Designing a nanobody against a Sediminibacterium hemerythrin HHE cation binding domain-containing protein

Target sequence: MKRHIALQPLSREHHSGLLLAQLLRNDMPNYKGMPADTAGKIVYAKAYFQQTLLSHFEKEERIYEQCSGLTKELDTLLTEILAEHEALKQVFTQLDSVTTREDQLNEIGILLNDHIRKEEKQLFPMLEQYCDEALFEKFRLLL

Starting nanobody, numbered sequentially along its chain: EVQLVESGGGLVQAGGSLRLSCVASGIIISNGFLAWYRQPPGNERDWVATILSVWQAYADSVKGRFTVSRDNAKNTLYLQMNSLEPEDTATYYCWDHRSKIWGQGTLVTVSS

Modelled complex:
């Protein structure tokens, strides 16, 4: 099934988010041209957070607010997703190139990866199941 | 089977303290991705705090007053609640993100 056109911009941003998550994990190979050391990874992660990820969360939160109350199953998943947004915002804000350890960075990578995959594999299919086209048109305007 | 069992709720005066426990079985807390939520009477569940292996995060309404922690030997998650206010009255639940299991909840009542 193809992703609904109203959600495609968010799914494209998820691709770069997964690449960041891979960079931050300690069980993945470093890609050529990407920082190899913890301090470099932190500088990159902080820049990505400010320039892309924070705005991405804000866009998602705007459309998720429109979905509140459609079904109990969806509301439960949105509660989880929104709590993950708050946790991720707090941990990214706390990144410090002097004090943040490699294991702390790895945990952010895992959290971000699992969050994005939950959105792509669980949340977005539910939105496509329960939201009508009028609601998807509102999403397009809010993004 | 994953089970989460909360305890430690009760009646407490405003300004008081209470420590909630969430005993886990079927998962290992030390690498857990767990959270505390609360449901005030007649309202939806609100996020309170999340604990990861090496990070913690808190809702703005509880920052500085509540602390999550865990005891890996007892496989138990804690919520230390200080400076309690009547608005903290709720049923408190622990939640495991990976298994998607809720506990049954423990009631906290804060009287003025």
């Amino acid at each position: 099934m193809k992703r609904h056109i109203a959600l495609q911009p968010l799914s494209r941003e998820h691709h770069s988010g997964l690449l960041l998550a891979q960079l931050l994990r300690n069980d993945m190979p470093n890609y050529k041209g990407m920082p190899a050391d913890t301090a470099g990874k932190i500088v990159y992660a902080k820049a990505y957070f400010q320039q892309t990820l924070l705005s991405h969360f804000e866009k998602e939160e705007r459309i998720y607010e429109q979905c509140s109350g459609l079904t109990k199953e969806l509301d439960t998943l949105l509660t989880e997703i929104l709590a993950e947004h708050e946790a991720l915002k707090q941990v990214f804000t706390q990144l410090d190139s002097v004090t943040t350890r490699e294991d702390q960075l790895n945990e952010i990578g895992i959290l971000l990866n699992d969050h994005i995959r939950k959105e792509e594999k669980q949340l977005f299919p539910m939105l496509e199941q329960y939201c009508d086209e009028a609601l998807f048109e509102k999403f397009r305007l809010l993004l | 089977e994953v089970q989460l069992v909360e305890s430690g709720g009760g009646l407490v005066q405003a300004g008081g303290s209470l420590r909630l426990s969430c005993v886990a079985s079927g998962i290992i807390i030390s690498n857990g991705f767990l959270a505390w939520y609360r449901q005030p009477p007649g309202n939806e569940r609100d996020w309170v705090a999340t604990i990861l292996s090496v990070w913690q995060a808190y809702a703005d309404s509880v920052k500085g007053r509540f602390t999550v922690s865990r005891d890996n030997a007892k496989n138990t998650l804690y919520l230390q609640m200080n400076s309690l206010e009547p608005e903290d009255t709720a049923t408190y639940y622990c939640w495991d993100h990976r298994s998607k299991i809720w506990g049954q909840g423990t009631l906290v009542t804060v009287s003025s």

The structures and binding changes described here are a computational model's predictions, not laboratory observations.

1. Would N31K, in the binder's CDR1, be worth keeping? Yes, predicted binding improves, and this mutant becomes the parent, the design on which further swaps are made. Neither the asparagine nor the lysine holds a steady contact with the target here, so the contacts do not explain the gain. One possibility is that added positive charge suits a target surface rich in acidic residues.

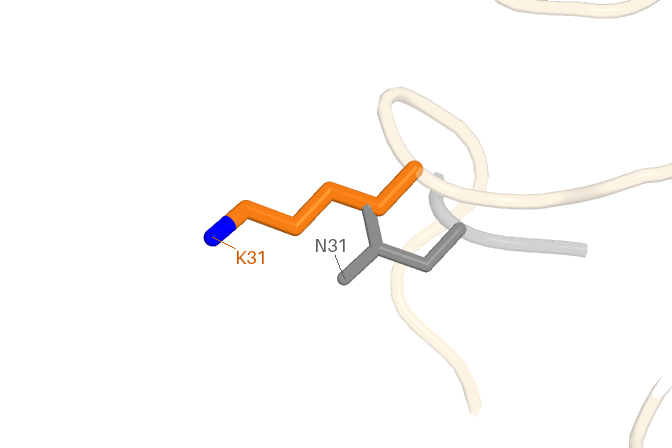
N31K is shown with the old side chain gray and the new one orange; target residues, blue in the close-ups, are too distant to be drawn here. Throughout, dashed lines are the polar contacts of just the one model drawn; a bond that most other predictions lack is treated as absent in the text.

2. Does S53Y, in CDR2, favour or disfavour binding? It strongly disfavours predicted binding, and the parent stays. The serine hydrogen-bonds to target E107 through both its backbone and its side chain, whereas the tyrosine mutant cannot be placed on the target with confidence. A bulky ring probably does not fit where this loop approaches the target helix.

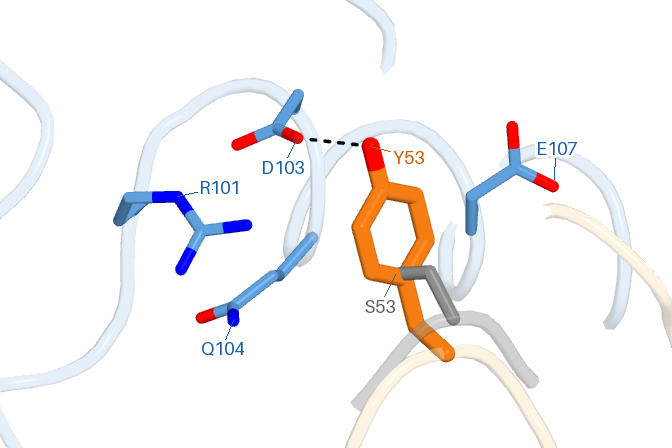
S53Y is shown beside target R101, D103, Q104 and E107.

3. Is the mutant with both S53R and V54L in CDR2 a stronger binder than the parent? No, it is predicted to be weaker, and neither swap is kept. R53 retains the backbone hydrogen bond to target E107 but loses the one made by the serine's hydroxyl. L54 reaches beyond the valine's contact with target Q104 to touch D103 and E107, adding a backbone bond to the latter, while binder Y37 loses target A83. The extra contacts do not pay off, though neither swap can be blamed alone.

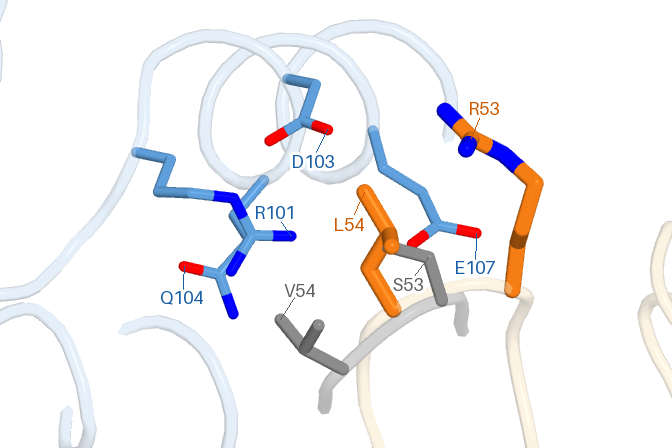
S53R and V54L appear with target R101, D103, Q104 and E107.

4. With F33Y in CDR1, does binding drop? No, predicted binding climbs, and the mutant becomes the parent. The phenylalanine lies against target I110 and L111; the tyrosine keeps L111 and trades I110 for E84, while binder L52 also settles against target L111. A ring tipped with a hydroxyl plausibly suits this border between hydrophobic and acidic surface.

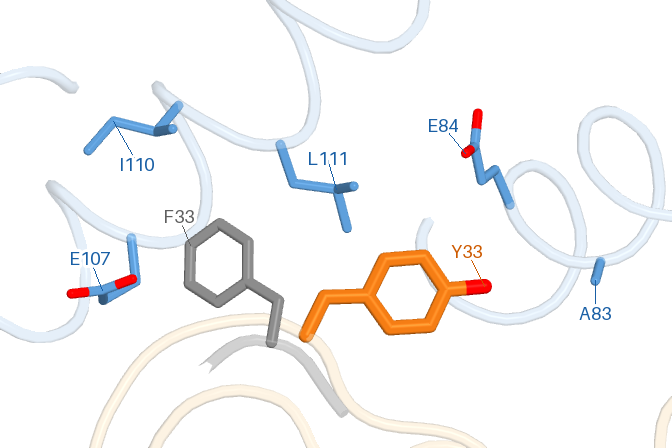
F33Y is shown among target A83, E84, E107, I110 and L111.

5. Does the nanobody bind better with S53V in CDR2? No, it is expected to bind worse, so the serine stays. In this parent S53 only grazes target Q104 and E107. The valine rests against E107 and makes a backbone hydrogen bond to it, and binder V54 and W55 also gain contact with that glutamate. However, binder Y33, T50 and W55 lose target E84, A87 and T100, respectively. The branched side chain may shift how the loop sits, at a cost to the wider fit.

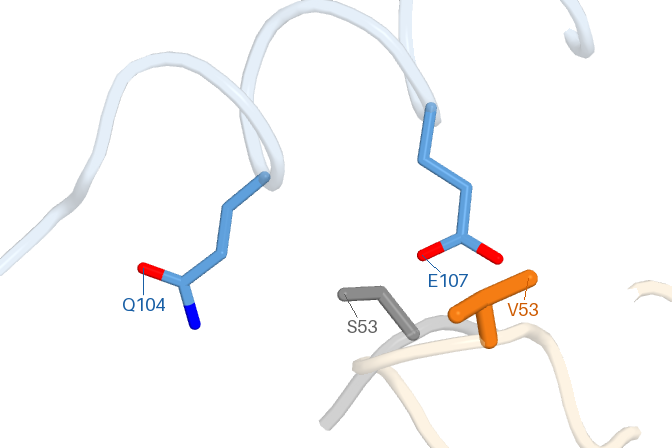
S53V appears next to target Q104 and E107.

6. If R98N were adopted in CDR3, would it be worth keeping? Not especially; computed binding barely changes, and the parent is retained. Neither residue has a lasting contact with the target, which suggests that the arginine contributes little. Binder Y33 loses its contact with target E84 without evident cost.

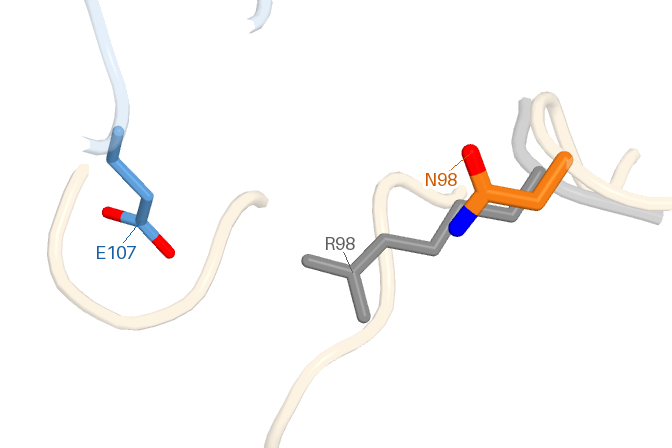
R98N is shown with target E107.

7. Is binding favoured or disfavoured by Y58N in CDR2? It is disfavoured in the prediction, and the tyrosine remains. Both residues hydrogen-bond to target Q90 through the backbone, which needs no particular side chain. The losses lie elsewhere, as binder Y33 parts from target E84 and binder L52 from target L111. The ring may help support the binding surface, but that is an inference.

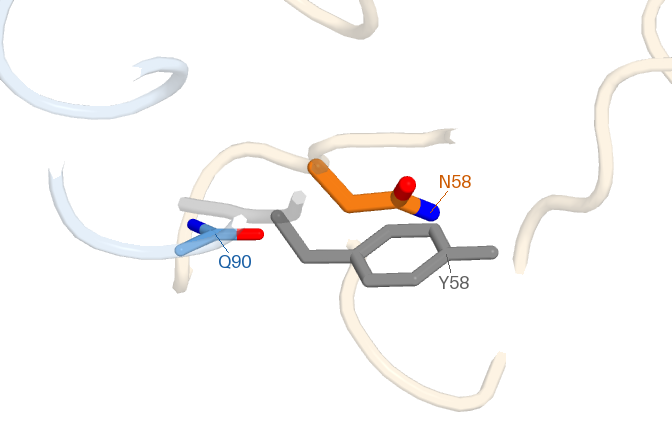
Y58N is drawn beside target Q90.

8. Is the CDR2 mutant W55F a stronger binder than the parent? No, it is predicted to be far weaker and is set aside. The tryptophan fills a broad patch formed by target V91, Q94, L95, T100, Q104 and I108. With phenylalanine, no reliable bound arrangement emerges. In this parent, with these neighbouring residues, the smaller ring seems insufficient to anchor the loop.

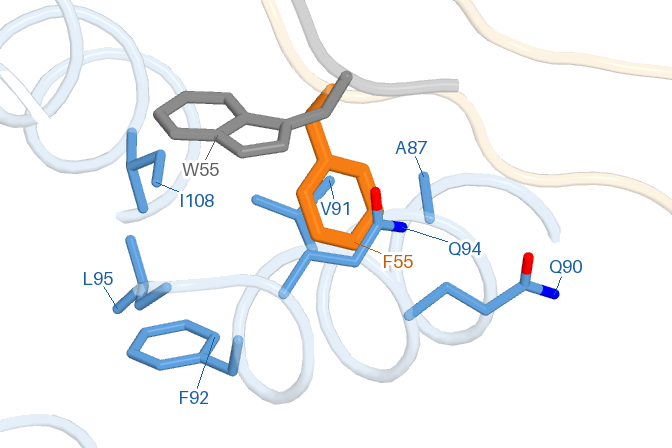
The W55F mutant is laid onto the parent's pose, near target A87, Q90, V91, F92, Q94, L95 and I108.

9. Does binding drop with H97Y in CDR3? Yes, modelled binding drops, so the histidine is kept. It only brushes target E84, L111, D114 and K118, whereas the tyrosine presses against E84 and L111. Meanwhile binder Y33 exchanges target E84 for E107, binder W55 loses target L95, and binder Q56 loses its backbone hydrogen bond to target Q94. The larger ring may win its own contacts by unsettling those of CDR2.

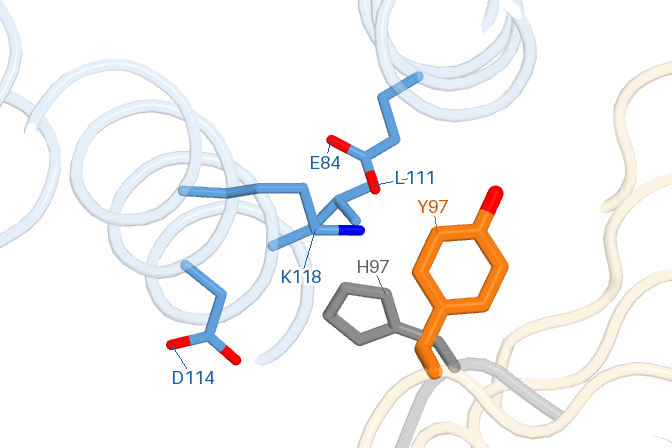
H97Y appears with target E84, L111, D114 and K118.

10. Does the nanobody bind better with L52I in CDR2? Yes, it is predicted to bind far better, and this mutant is the new parent. Both side chains lie against target E107, I108 and L111, and elsewhere binder Y33 loses target E84 and binder W95 loses target E80. The contacts therefore do not account for so large a gain. Isoleucine branches closer to the backbone, and may fit the same patch more snugly or steady the start of the loop.

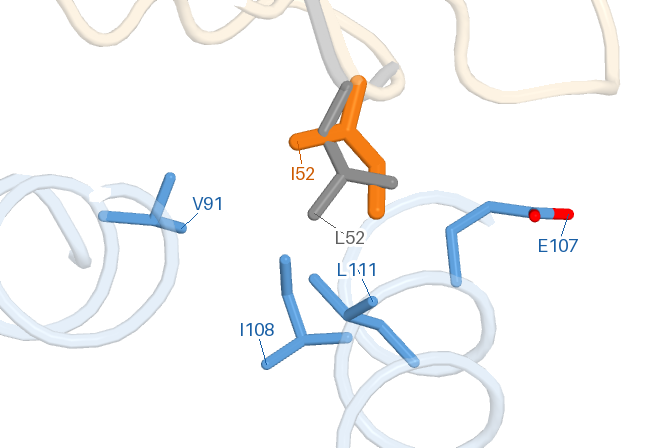
L52I is shown against target V91, E107, I108 and L111.

11. Would V54E and W55F, made together in CDR2, be worth keeping? Yes, predicted binding improves, and both pass into the parent. Where the valine simply touched target Q104, the glutamate hydrogen-bonds to it and forms a salt bridge with target R101. F55 covers the tryptophan's patch except for target T100. W55F alone fared very poorly, so context matters. The salt bridge may compensate for the smaller ring, but the binder has also acquired I52 since then, and the gain can be assigned only to the pair.

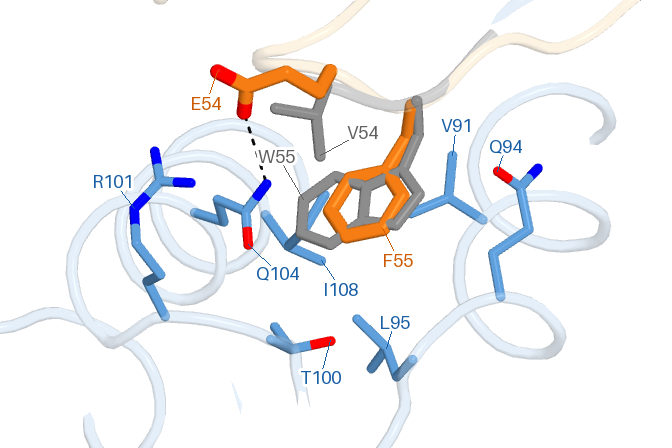
V54E and W55F are shown with target V91, Q94, L95, T100, R101, Q104 and I108.

12. Does I52H, in CDR2, favour or disfavour binding? It heavily disfavours computed binding, and the isoleucine stays. In the parent, I52 sits against target E107 and L111; with histidine, the model finds no convincing way to seat the binder. A flat, polar ring is probably a poor substitute for a branched hydrocarbon beside the target's leucine.

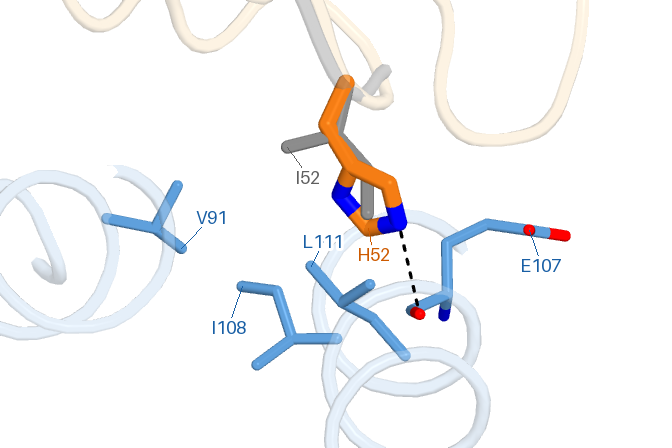
I52H is drawn among target V91, E107, I108 and L111.

13. Is the CDR3 mutant K100D a stronger binder than the parent? No, it is expected to be weaker, and the lysine is retained. Neither residue touches the target consistently. Binder G32 even gains a backbone hydrogen bond to target E107, and binder H97 gains packing against target D114, so contacts do not explain the decline. Charge might: in the starting design K100 forms a salt bridge with target E80, which would tend to repel an aspartate.

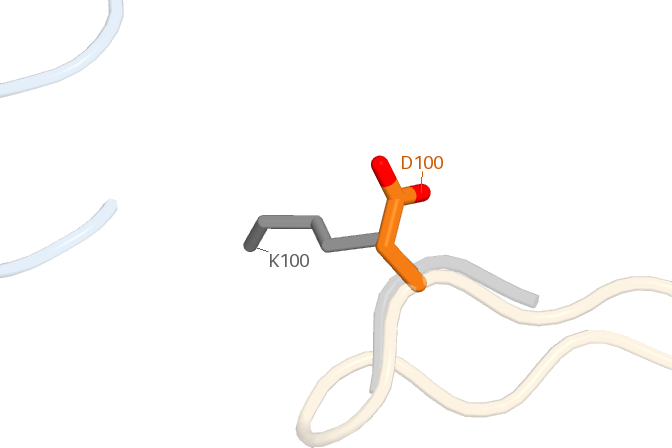
K100D is shown with no target residue near enough to be drawn.

14. With E54Y and F55I together in CDR2, does binding drop? Yes, predicted binding drops sharply, and the parent stands. The mutant has no dependable placement on the target. Tyrosine cannot reproduce the salt bridge from binder E54 to target R101, and isoleucine lacks the aromatic face that binder F55 lays against target V91, Q94, L95, Q104 and I108. Either loss, or both, could be responsible.

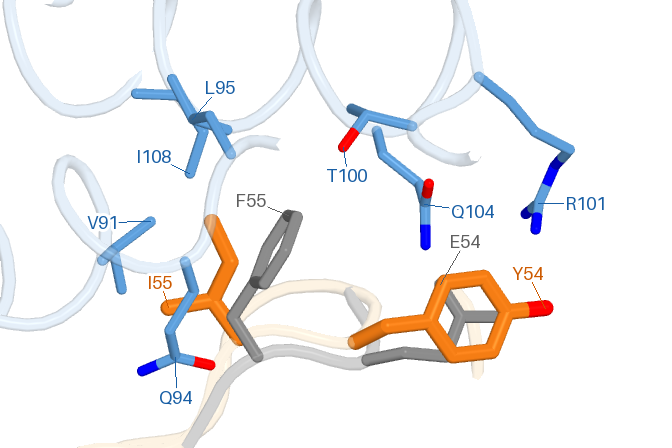
The E54Y and F55I mutant is laid onto the parent's pose, near target V91, Q94, L95, T100, R101, Q104 and I108.

15. Does the nanobody bind better with S53A and A57T in CDR2? No, modelled binding is about the same, and neither swap is carried forward. A53 keeps the serine's contacts with target Q104 and E107 and adds a backbone hydrogen bond to Q104, while binder E54 loses its own bond to that glutamine. T57 touches target A87 and Q90 just as the alanine did. These modest changes appear to be tolerated, although opposing effects could be cancelling.

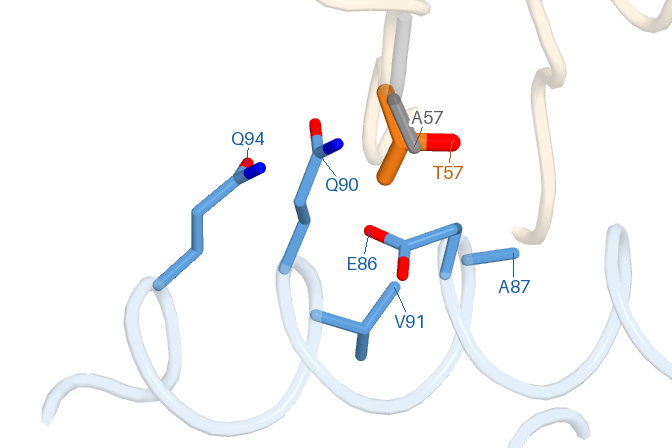
A57T is shown beside target E86, A87, Q90, V91 and Q94.

16. If Y58M were adopted in CDR2, would it be worth keeping? No, predicted binding declines, and the parent is unchanged. The backbone hydrogen bond to target Q90 survives and no other contact shifts, leaving no visible cause. Since both polar asparagine and hydrophobic methionine fall short here, the tyrosine's shape may serve a structural role.

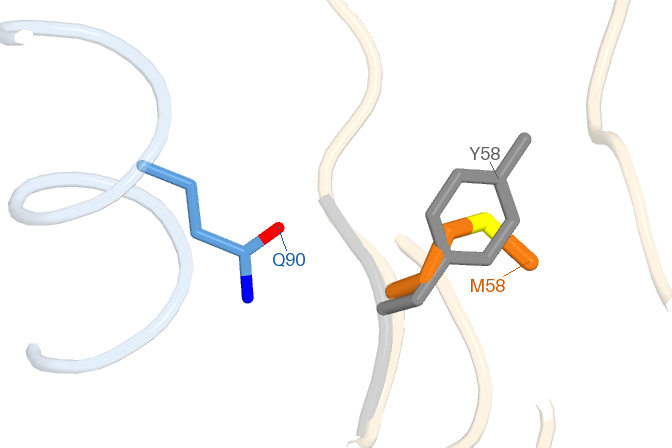
Y58M appears next to target Q90.

17. Is binding favoured or disfavoured by W95E in CDR3? It is predicted to be disfavoured, and the tryptophan is kept. W95 has no persistent target contact in this parent, but the glutamate brings a negative charge close to target E80, and binder H97 loses its hydrogen bond to target D114. Repulsion is a likely cause, and removing a large ring could also disturb the base of the loop.

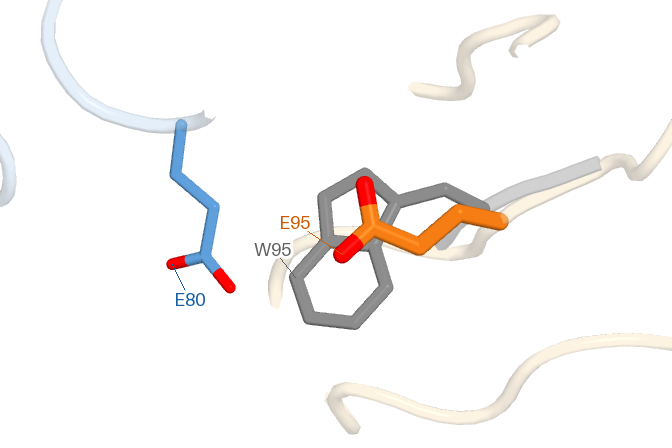
W95E is drawn with target E80.

The best design overall is the mutant from trial 11, which carries N31K, F33Y, L52I, V54E and W55F. It is predicted to bind far better than the starting nanobody, and its interface is modelled with confidence.

Final sequence: EVQLVESGGGLVQAGGSLRLSCVASGIIISKGYLAWYRQPPGNERDWVATIISEFQAYADSVKGRFTVSRDNAKNTLYLQMNSLEPEDTATYYCWDHRSKIWGQGTLVTVSS

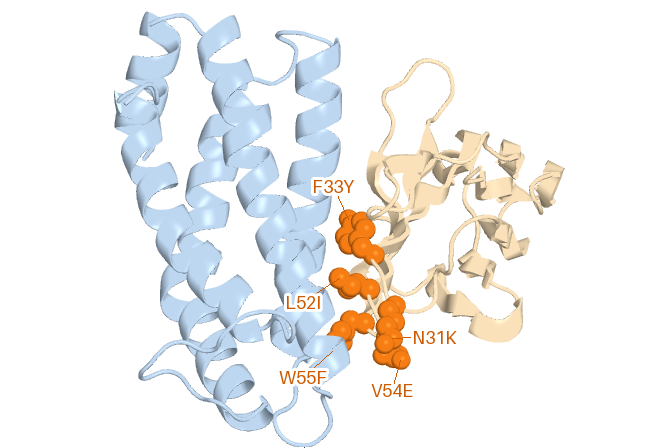
The whole final complex is shown with the target pale blue, the binder pale orange and the side chains that differ from the start as orange spheres.

What, then, does this target want from a binder? The predictions favour an interface carried mainly by CDR2 against the target's helices. Binder position 52 does best with isoleucine, a branched hydrophobic side chain against target E107 and L111. Position 55 suits an aromatic ring on the patch around target V91, L95 and I108, with phenylalanine succeeding only in the design that also has I52 and E54, whose acid pairs with target R101. Position 53 appears to need a small residue: serine, or alanine as tested alongside A57T. Tyrosine is preferred at 58, even though its bond to target Q90 comes from the backbone.

Around that core, the predictions favour binder Y33 against target L111, and binder K31, which touches target E107 in the final complex. Histidine is preferred over tyrosine at binder position 97, where it hydrogen-bonds to target D114. The framework's Y37 and W47 cover target T79, A83 and E86, but are never varied, so their preferences remain open.

The predictions argue against bulky or branched side chains at binder position 53, histidine at 52, and replacing both the acid at 54 and the ring at 55. They also favour placing charge according to its neighbours: an acid is accommodated facing target R101, but is best avoided at binder positions 95 and 100, on the side facing target E80.